A minibinder against a Peronospora jacalin-type lectin domain

The surface that the binder covered ran across several strands of the target and onto the hydrophobic stretch at its amino terminus. The target was a jacalin-type lectin domain-containing protein from Peronospora, and the binder had 63 residues. Every structure and outcome here was computed, and none was measured.

The target sequence: MLRLFVAALALIAGRVAASKNHTKVGRLFGGNTGRPFSDMDFVLRGQTVTSIKIRYGERVDGVGLGITQSSGKYEEMYHGGNTGNEHVWSLSQHEIITAIECHWRVKDGEIRIFYIEFMTSDRSISGGIPTRNIGSETAPSGHRLGGLYGTSGAGLNSVGAIWTRLE

The starting binder: DDKASILVFAVQIVQAIAESLGDDEDELTFLLYDEENGKTYKLTKEGDIYDFDELDEDDLDED

The two are predicted to dock like this:
Amino acid sequence: MLRLFVAALALIAGRVAASKNHTKVGRLFGGNTGRPFSDMDFVLRGQTVTSIKIRYGERVDGVGLGITQSSGKYEEMYHGGNTGNEHVWSLSQHEIITAIECHWRVKDGEIRIFYIEFMTSDRSISGGIPTRNIGSETAPSGHRLGGLYGTSGAGLNSVGAIWTRLE
Amino acid sequence: DDKASILVFAVQIVQAIAESLGDDEDELTFLLYDEENGKTYKLTKEGDIYDFDELDEDDLDED
Repeated sequence: MLRLFVAALALIAGRVAASKNHTKVGRLFGGNTGRPFSDMDFVLRGQTVTSIKIRYGERVDGVGLGITQSSGKYEEMYHGGNTGNEHVWSLSQHEIITAIECHWRVKDGEIRIFYIEFMTSDRSISGGIPTRNIGSETAPSGHRLGGLYGTSGAGLNSVGAIWTRLE
Repeated sequence: DDKASILVFAVQIVQAIAESLGDDEDELTFLLYDEENGKTYKLTKEGDIYDFDELDEDDLDED
């Protein structure tokens, strides 16, 4: 449990030293309920995203990225529940994910993700049912999608991108 | 787990604070201390993009 806080507001300290991180964390879309998840540990290992899985019906039940290690070993970073229909897309060898779009709405007093879309270098990949609450984000220059973070449970409650450098 | 909780929590808090401050903040840096695990995280917001770092003991060393 996080008990402490923004201590120093840095307050802008004029200029923060230029970041040398390989990752950038995007905006979090959706609500604030559900269990936290994060792919950050996988992104920091420098693994390649090779597939997208979305389970959806009337909402997004879950989402995940498949990663392939340099050894060739495949792992799936899936977040959400087991309902909805499963859809899986394999990415081409040089295909990268360059943007994310999320739609949400209130259902039963809770904000949930109802639609998610990934733009790649080749196509758009999506699932769920569009709503009026829309947010989107494009990869920072020189970056691609490396992982996701957010909150989930029986479905996807919030989600944001973890962008990683192409090099 | 704890890292996922800290990341999500940090972004949720900072997004709320940034919405309150308006548009004249170019960069914001926040330090978050997880008292139960004794770990410190740094979150730097520039626009809608964040840098998130877990600081280790060397970063907090007083040498």

At the outset, the binder's first helix lay against the target's Pro36, Tyr149 and Leu28, while its third strand ran alongside the target's Lys24 and Val25. Each design was compared with the parent sequence, meaning the best one so far.

When isoleucine in place of Leu7 and tyrosine in place of Phe30 were introduced, the modelled complex was far weaker. Binder residue 7 kept the target's Tyr149 but traded Val25 for Met40, and residue 30 moved from the target's Val6 to Ala8. The binder's Tyr50 also lost its packing against Val25 and Gly26. Branching near the backbone may have suited position 7 poorly, though either substitution could have been responsible.

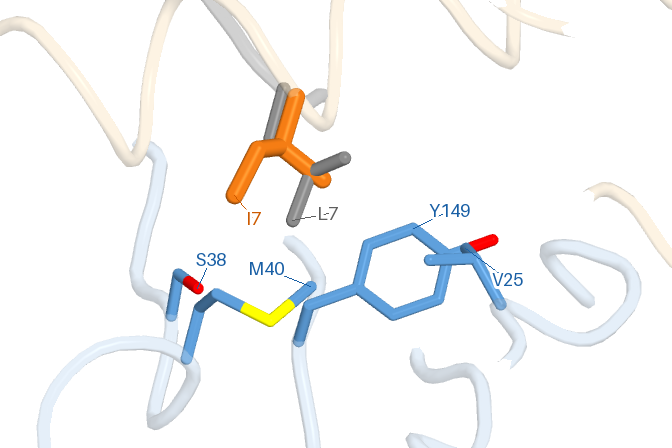
Isoleucine in place of Leu7 near target Val25, Met40 and Tyr149, with the old side chain gray, the new one orange and target residues blue. Throughout, dashed lines are the polar contacts of just the one model drawn; some don't hold up in repeat predictions, and the text doesn't count them.

Predicted affinity for the design with tyrosine in place of Ala4 and glutamine in place of Asp48 fell steeply. No reliable placement of the binder emerged. Ala4 had nestled against the target's Pro36, Phe37 and Ser38, where a large ring may not have fitted, and Asp48 had made a backbone hydrogen bond with the target's Arg27.

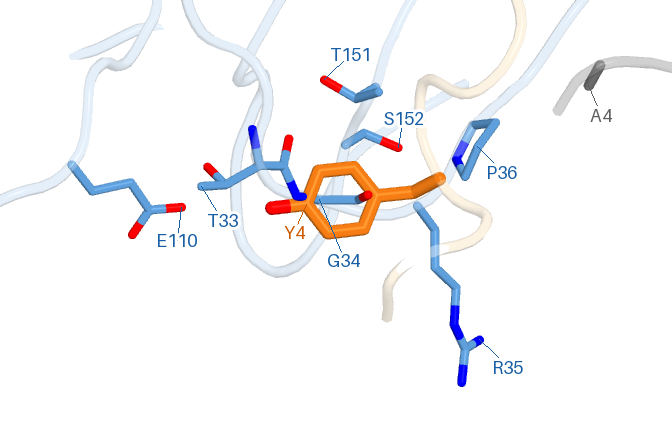
Tyrosine in place of Ala4, laid onto the earlier pose, near target Arg35, Pro36 and Thr151.

The next design had glutamine in place of Lys3, lysine in place of Val8, alanine in place of Val11 and glutamate in place of Asp51. Of the two, the parent sequence was by far the better predicted binder, and the variant's position was uncertain. Lys3 and Asp51 had formed salt bridges with the target's Asp41 and Lys24, while the valines had covered its Pro36, Gly150 and Tyr149. Putting a charge into that nonpolar contact was one plausible cost.

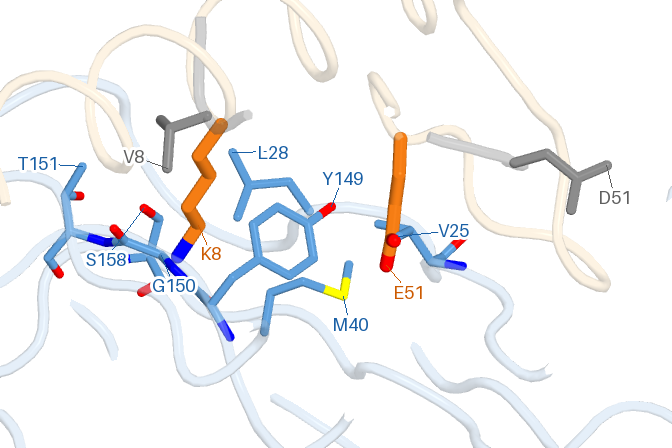
Lysine in place of Val8 and glutamate in place of Asp51, laid onto the earlier pose, with target Val25, Tyr149 and Gly150.

With isoleucine in place of Thr29, valine in place of Phe30, histidine in place of Tyr50 and lysine in place of Phe52, computed binding was much worse. Again the binder found no convincing pose. Three aromatic side chains had been replaced together, including that of Tyr50, which had rested on the target's Val25 and Gly26, so lost packing was a possible cause.

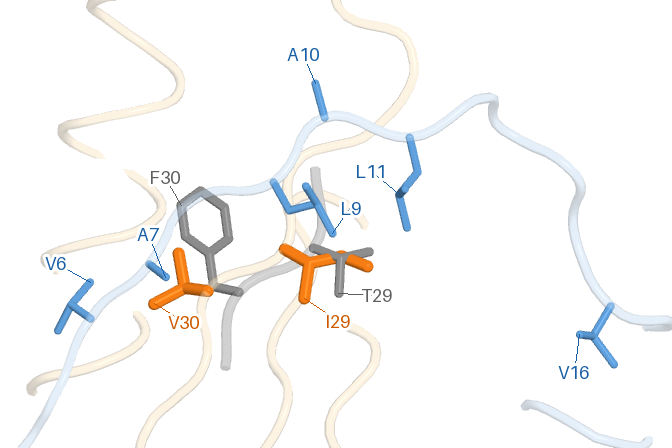
Isoleucine in place of Thr29 and valine in place of Phe30, near target Val6, Leu9 and Val16.

Tyrosine in place of Ile17, isoleucine in place of Asp34, phenylalanine in place of Thr44 and threonine in place of Asp53 together made a change predicted to be roughly neutral for affinity. The first three positions had little contact with the target. Residue 53 lost its hydrogen bond to the target's Asn21 and the binder's Asp48 lost its bond to Arg27, perhaps offset by a new salt bridge from the binder's Glu19 to that arginine.

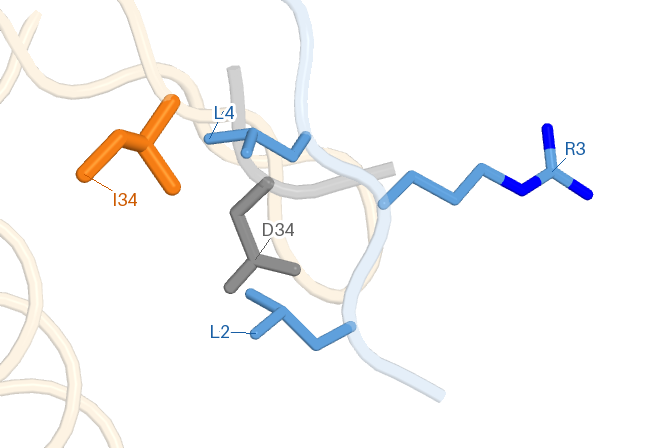
Isoleucine in place of Asp34, with the old binder laid onto the new pose, near target Leu2, Arg3 and Leu4.

The design with asparagine in place of Asp2 and glycine in place of Glu27 was expected to bind more tightly than the parent sequence. Binder residue 2 had no lasting contact in either form, and residue 27 gave up most of its contact with the target's Val16. The contacts did not explain the gain, although removing an acid from beside a hydrophobic residue may have helped. Both substitutions were carried forward.

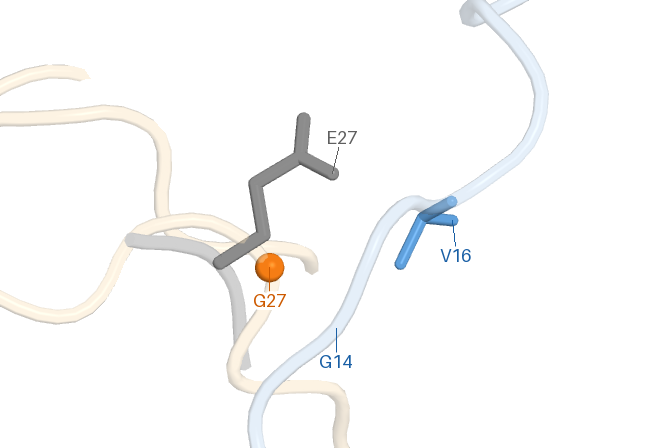
Glycine in place of Glu27, near target Gly14 and Val16.

When threonine in place of Ala4 and glycine in place of Asp48 were introduced, the modelled complex was about as tight as before. Threonine kept the contacts with the target's Pro36, Phe37 and Ser38, suggesting room for a modest side chain. Asp48 by now only brushed the target, so it had little to lose. The parent sequence stayed.

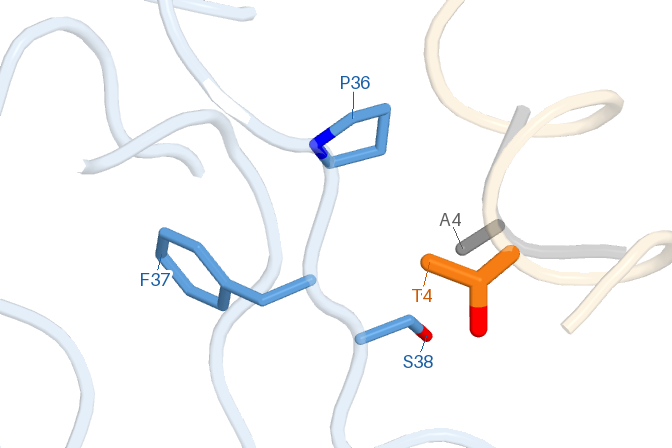
Threonine in place of Ala4, beside target Pro36, Phe37 and Ser38.

Predicted affinity for the design with phenylalanine in place of Ile49 went up. Isoleucine had packed against the target's Lys24, Glu137 and Pro140, and phenylalanine kept these while also reaching Trp163. The longer, flat side chain probably filled this patch more completely. Farther along, the binder's Asp53 gained contacts with the target's Ser19 and Lys20. This single substitution was kept.

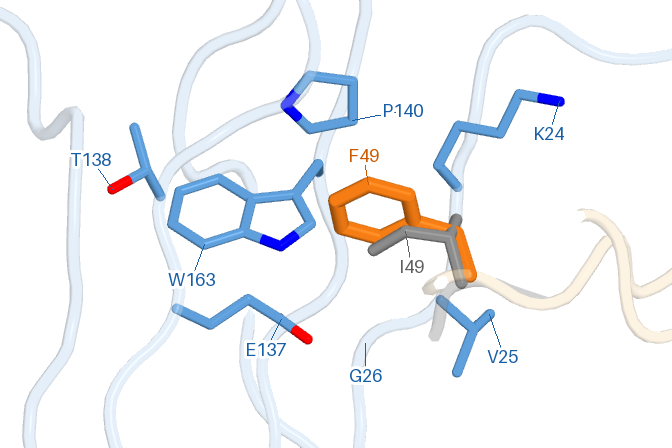
Phenylalanine in place of Ile49, among target Lys24, Glu137, Pro140 and Trp163.

Between the new parent sequence and a design with isoleucine in place of Thr29, neither was clearly the better predicted binder. Threonine had only grazed the target's Leu9, Ala10 and Leu11. With isoleucine, a backbone hydrogen bond to Ala10 appeared, but it brought no evident benefit, and the substitution was set aside.

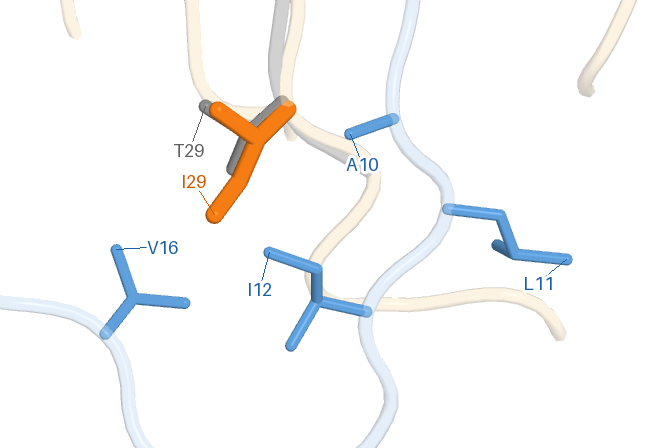
Isoleucine in place of Thr29, near target Ala10, Ile12 and Val16.

With threonine in place of Val8, valine in place of Gln15, tyrosine in place of Leu32 and histidine in place of Asp53, computed binding was far worse. Threonine kept its packing and added hydrogen bonds to the target's backbone. However, residue 15 lost its bond to the target's Leu28, residue 53 lost its bonds to Ser19, Lys20 and Asn21, and the binder's Asp51 lost its salt bridge. These polar losses probably outweighed the gain.

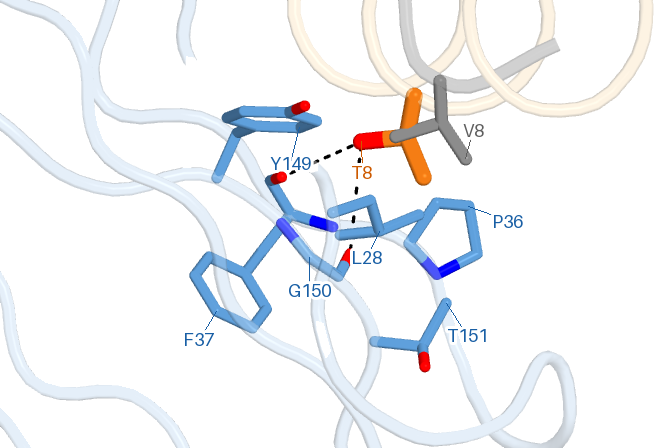
Threonine in place of Val8, near target Pro36, Phe37 and Gly150.

Alanine in place of Ser5 and valine in place of Leu31 amounted to an affinity-neutral change in the prediction. Alanine sat on the target's Pro36 as serine had, so the hydroxyl seemed dispensable. The shorter residue 31 let go of the target's Leu9 at no apparent cost. Neither was retained.

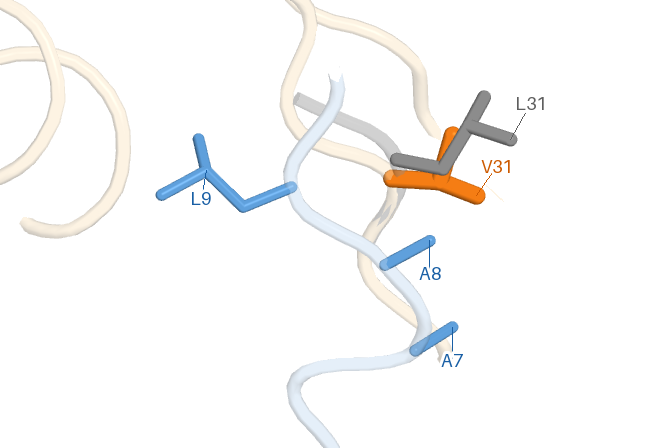
Valine in place of Leu31, near target Ala7, Ala8 and Leu9.

A design with valine in place of Ile6, isoleucine in place of both Thr29 and Phe30, and leucine in place of Asp63 was expected to bind more tightly than the parent sequence. The binder's Ile29 now packed against the target's Ile12 and Val16, and residue 30 moved from Ala8 to Leu9, while residues 6 and 63 made no steady contact. Aliphatic side chains plausibly suited this greasy stretch, but Ile29 alone had changed little, so the credit belonged to the combination. All four were carried forward.

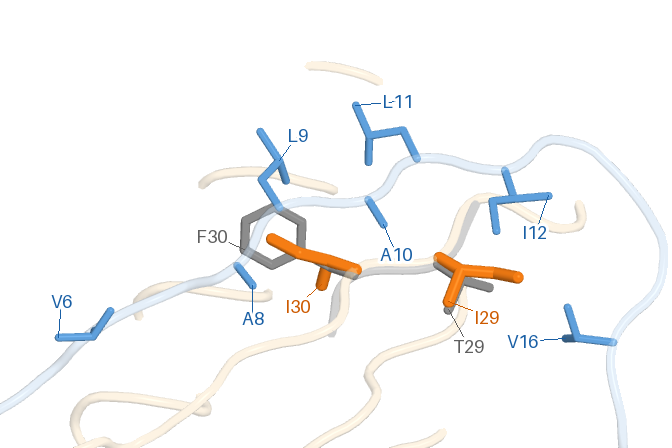
Isoleucine in place of Thr29 and Phe30, near target Leu9, Ile12 and Val16.

When threonine in place of Asn2 was introduced, the modelled complex was essentially no different in strength. Neither side chain engaged the target, and the binder's Ser5 slipped off the target's Pro36 without a clear penalty. Asparagine stayed.

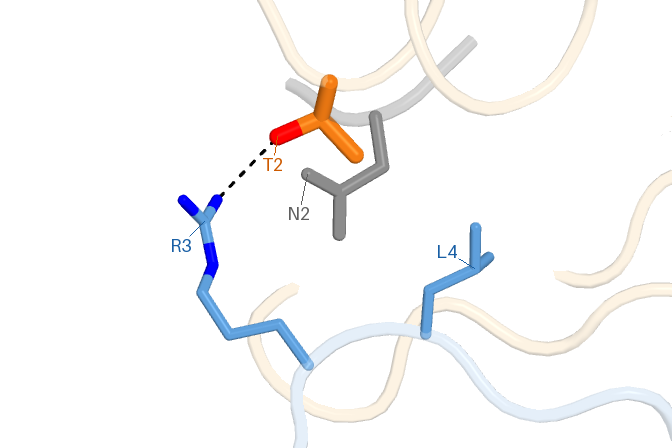
Threonine in place of Asn2, with target Arg3 and Leu4.

Predicted affinity with valine in place of Leu31, now tried alone, stayed about the same. Leucine had scarcely reached the target's Ala8, whereas valine packed against Ala7 and Ala8 and formed backbone hydrogen bonds with both. The extra contacts did not translate into an improvement, and leucine remained.

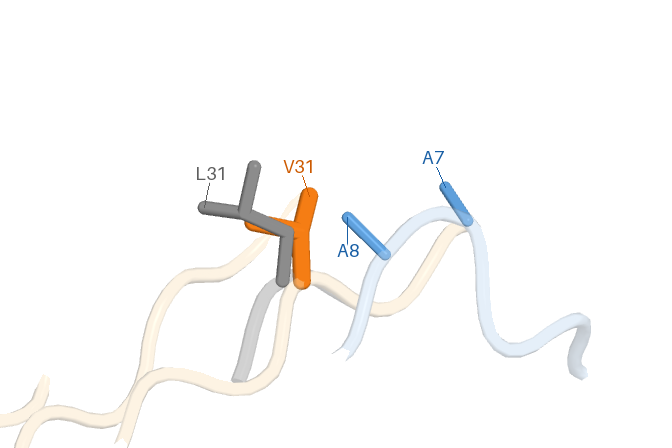
Valine in place of Leu31, beside target Ala7 and Ala8.

Then came histidine in place of Asp1, tryptophan in place of Ala4, and methionine in place of both Val11 and Tyr50. Of the two, the parent sequence was the better predicted binder. Although histidine removed a like charge near the target's Asp41, the binder shifted, with residue 4 leaving Pro36, Phe37 and Ser38 for Met40, Asp41 and Leu44. The binder's Lys3 lost its salt bridge, and Met50 kept the backbone bond to the target's Val25 without tyrosine's packing. As with tyrosine earlier, bulk at position 4 was a suspect.

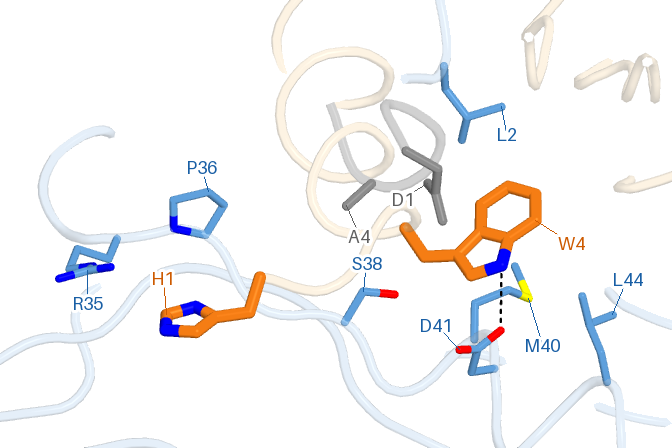
Tryptophan in place of Ala4 and histidine in place of Asp1, near target Arg35, Pro36, Met40 and Asp41.

With tyrosine in place of Leu7, lysine in place of Glu19, leucine in place of Gly27 and glutamate in place of Asp51, computed binding was much worse. Residue 7 left the target's Val25 and Tyr149 for Ser38 and Met40. Glutamate preserved the salt bridge to the target's Lys24, and the other two positions had little contact, so losing leucine's fit was a plausible but unproven cause.

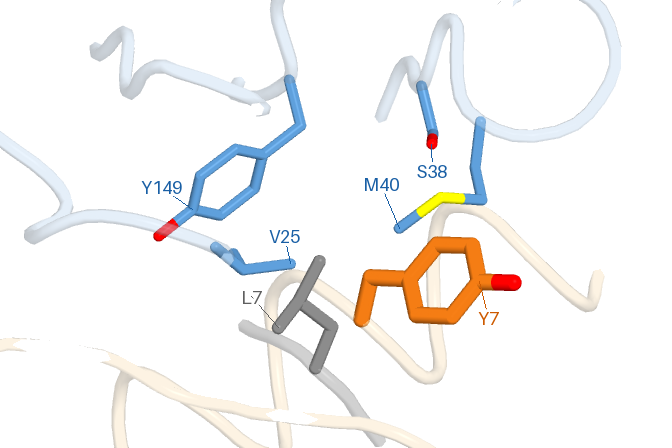
Tyrosine in place of Leu7, near target Val25, Ser38, Met40 and Tyr149.

Alanine in place of Leu28, tryptophan in place of Tyr33, phenylalanine in place of Asp34 and alanine in place of Asp51 made a change predicted to reduce affinity sharply. The new rings merely skimmed the target's Phe5, while residue 51 lost its salt bridge to Lys24. Leu28 had no steady target contact, though shortening it might have disturbed the binder's own fold.

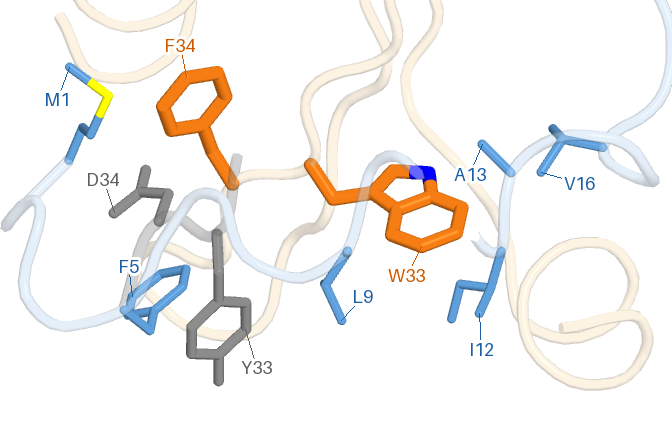
Tryptophan in place of Tyr33 and phenylalanine in place of Asp34, with the old binder laid onto the new pose, near target Phe5 and Leu9.

The best design overall carried Asn2, Val6, Gly27, Ile29, Ile30, Phe49 and Leu63. It had a confidently modelled interface and was predicted to bind far better than the starting binder.

Its sequence: DNKASVLVFAVQIVQAIAESLGDDEDGLIILLYDEENGKTYKLTKEGDFYDFDELDEDDLDEL

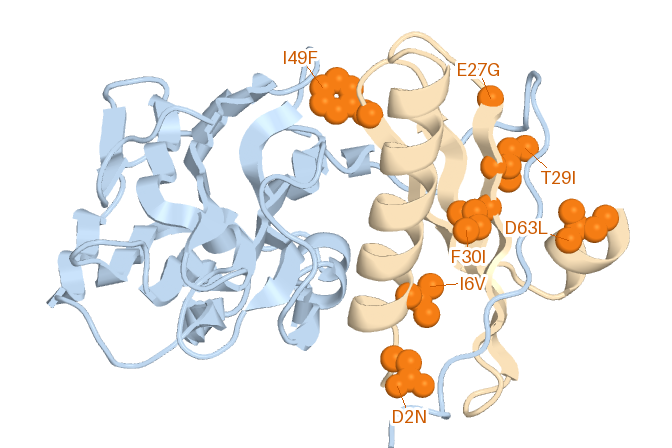
The final complex, with the target pale blue, the binder pale orange and side chains that differ from the start as orange spheres.

The predictions favored a compact, largely nonpolar face on the binder's first helix: a small residue at position 4 against the target's Pro36 to Ser38, leucine at 7 on Val25 and Tyr149, and valines at 8 and 11. On the third strand they favored phenylalanine at 49, reaching the target's Trp163, the only gain traced to one substitution, with Tyr50 alongside Val25. Isoleucines at 29 and 30 suited the target's hydrophobic amino-terminal stretch, at least in combination with other changes.

Around these, the favored designs kept the binder's Lys3 paired with the target's Asp41, Gln15 bonded to Leu28, Asp51 paired with Lys24, and Asp53 bonded to Ser19 through Asn21. The predictions argued against large rings at 4, replacing Leu7, a charge at 8 and stripping several polar contacts at once, though each of those warnings came from designs with multiple substitutions.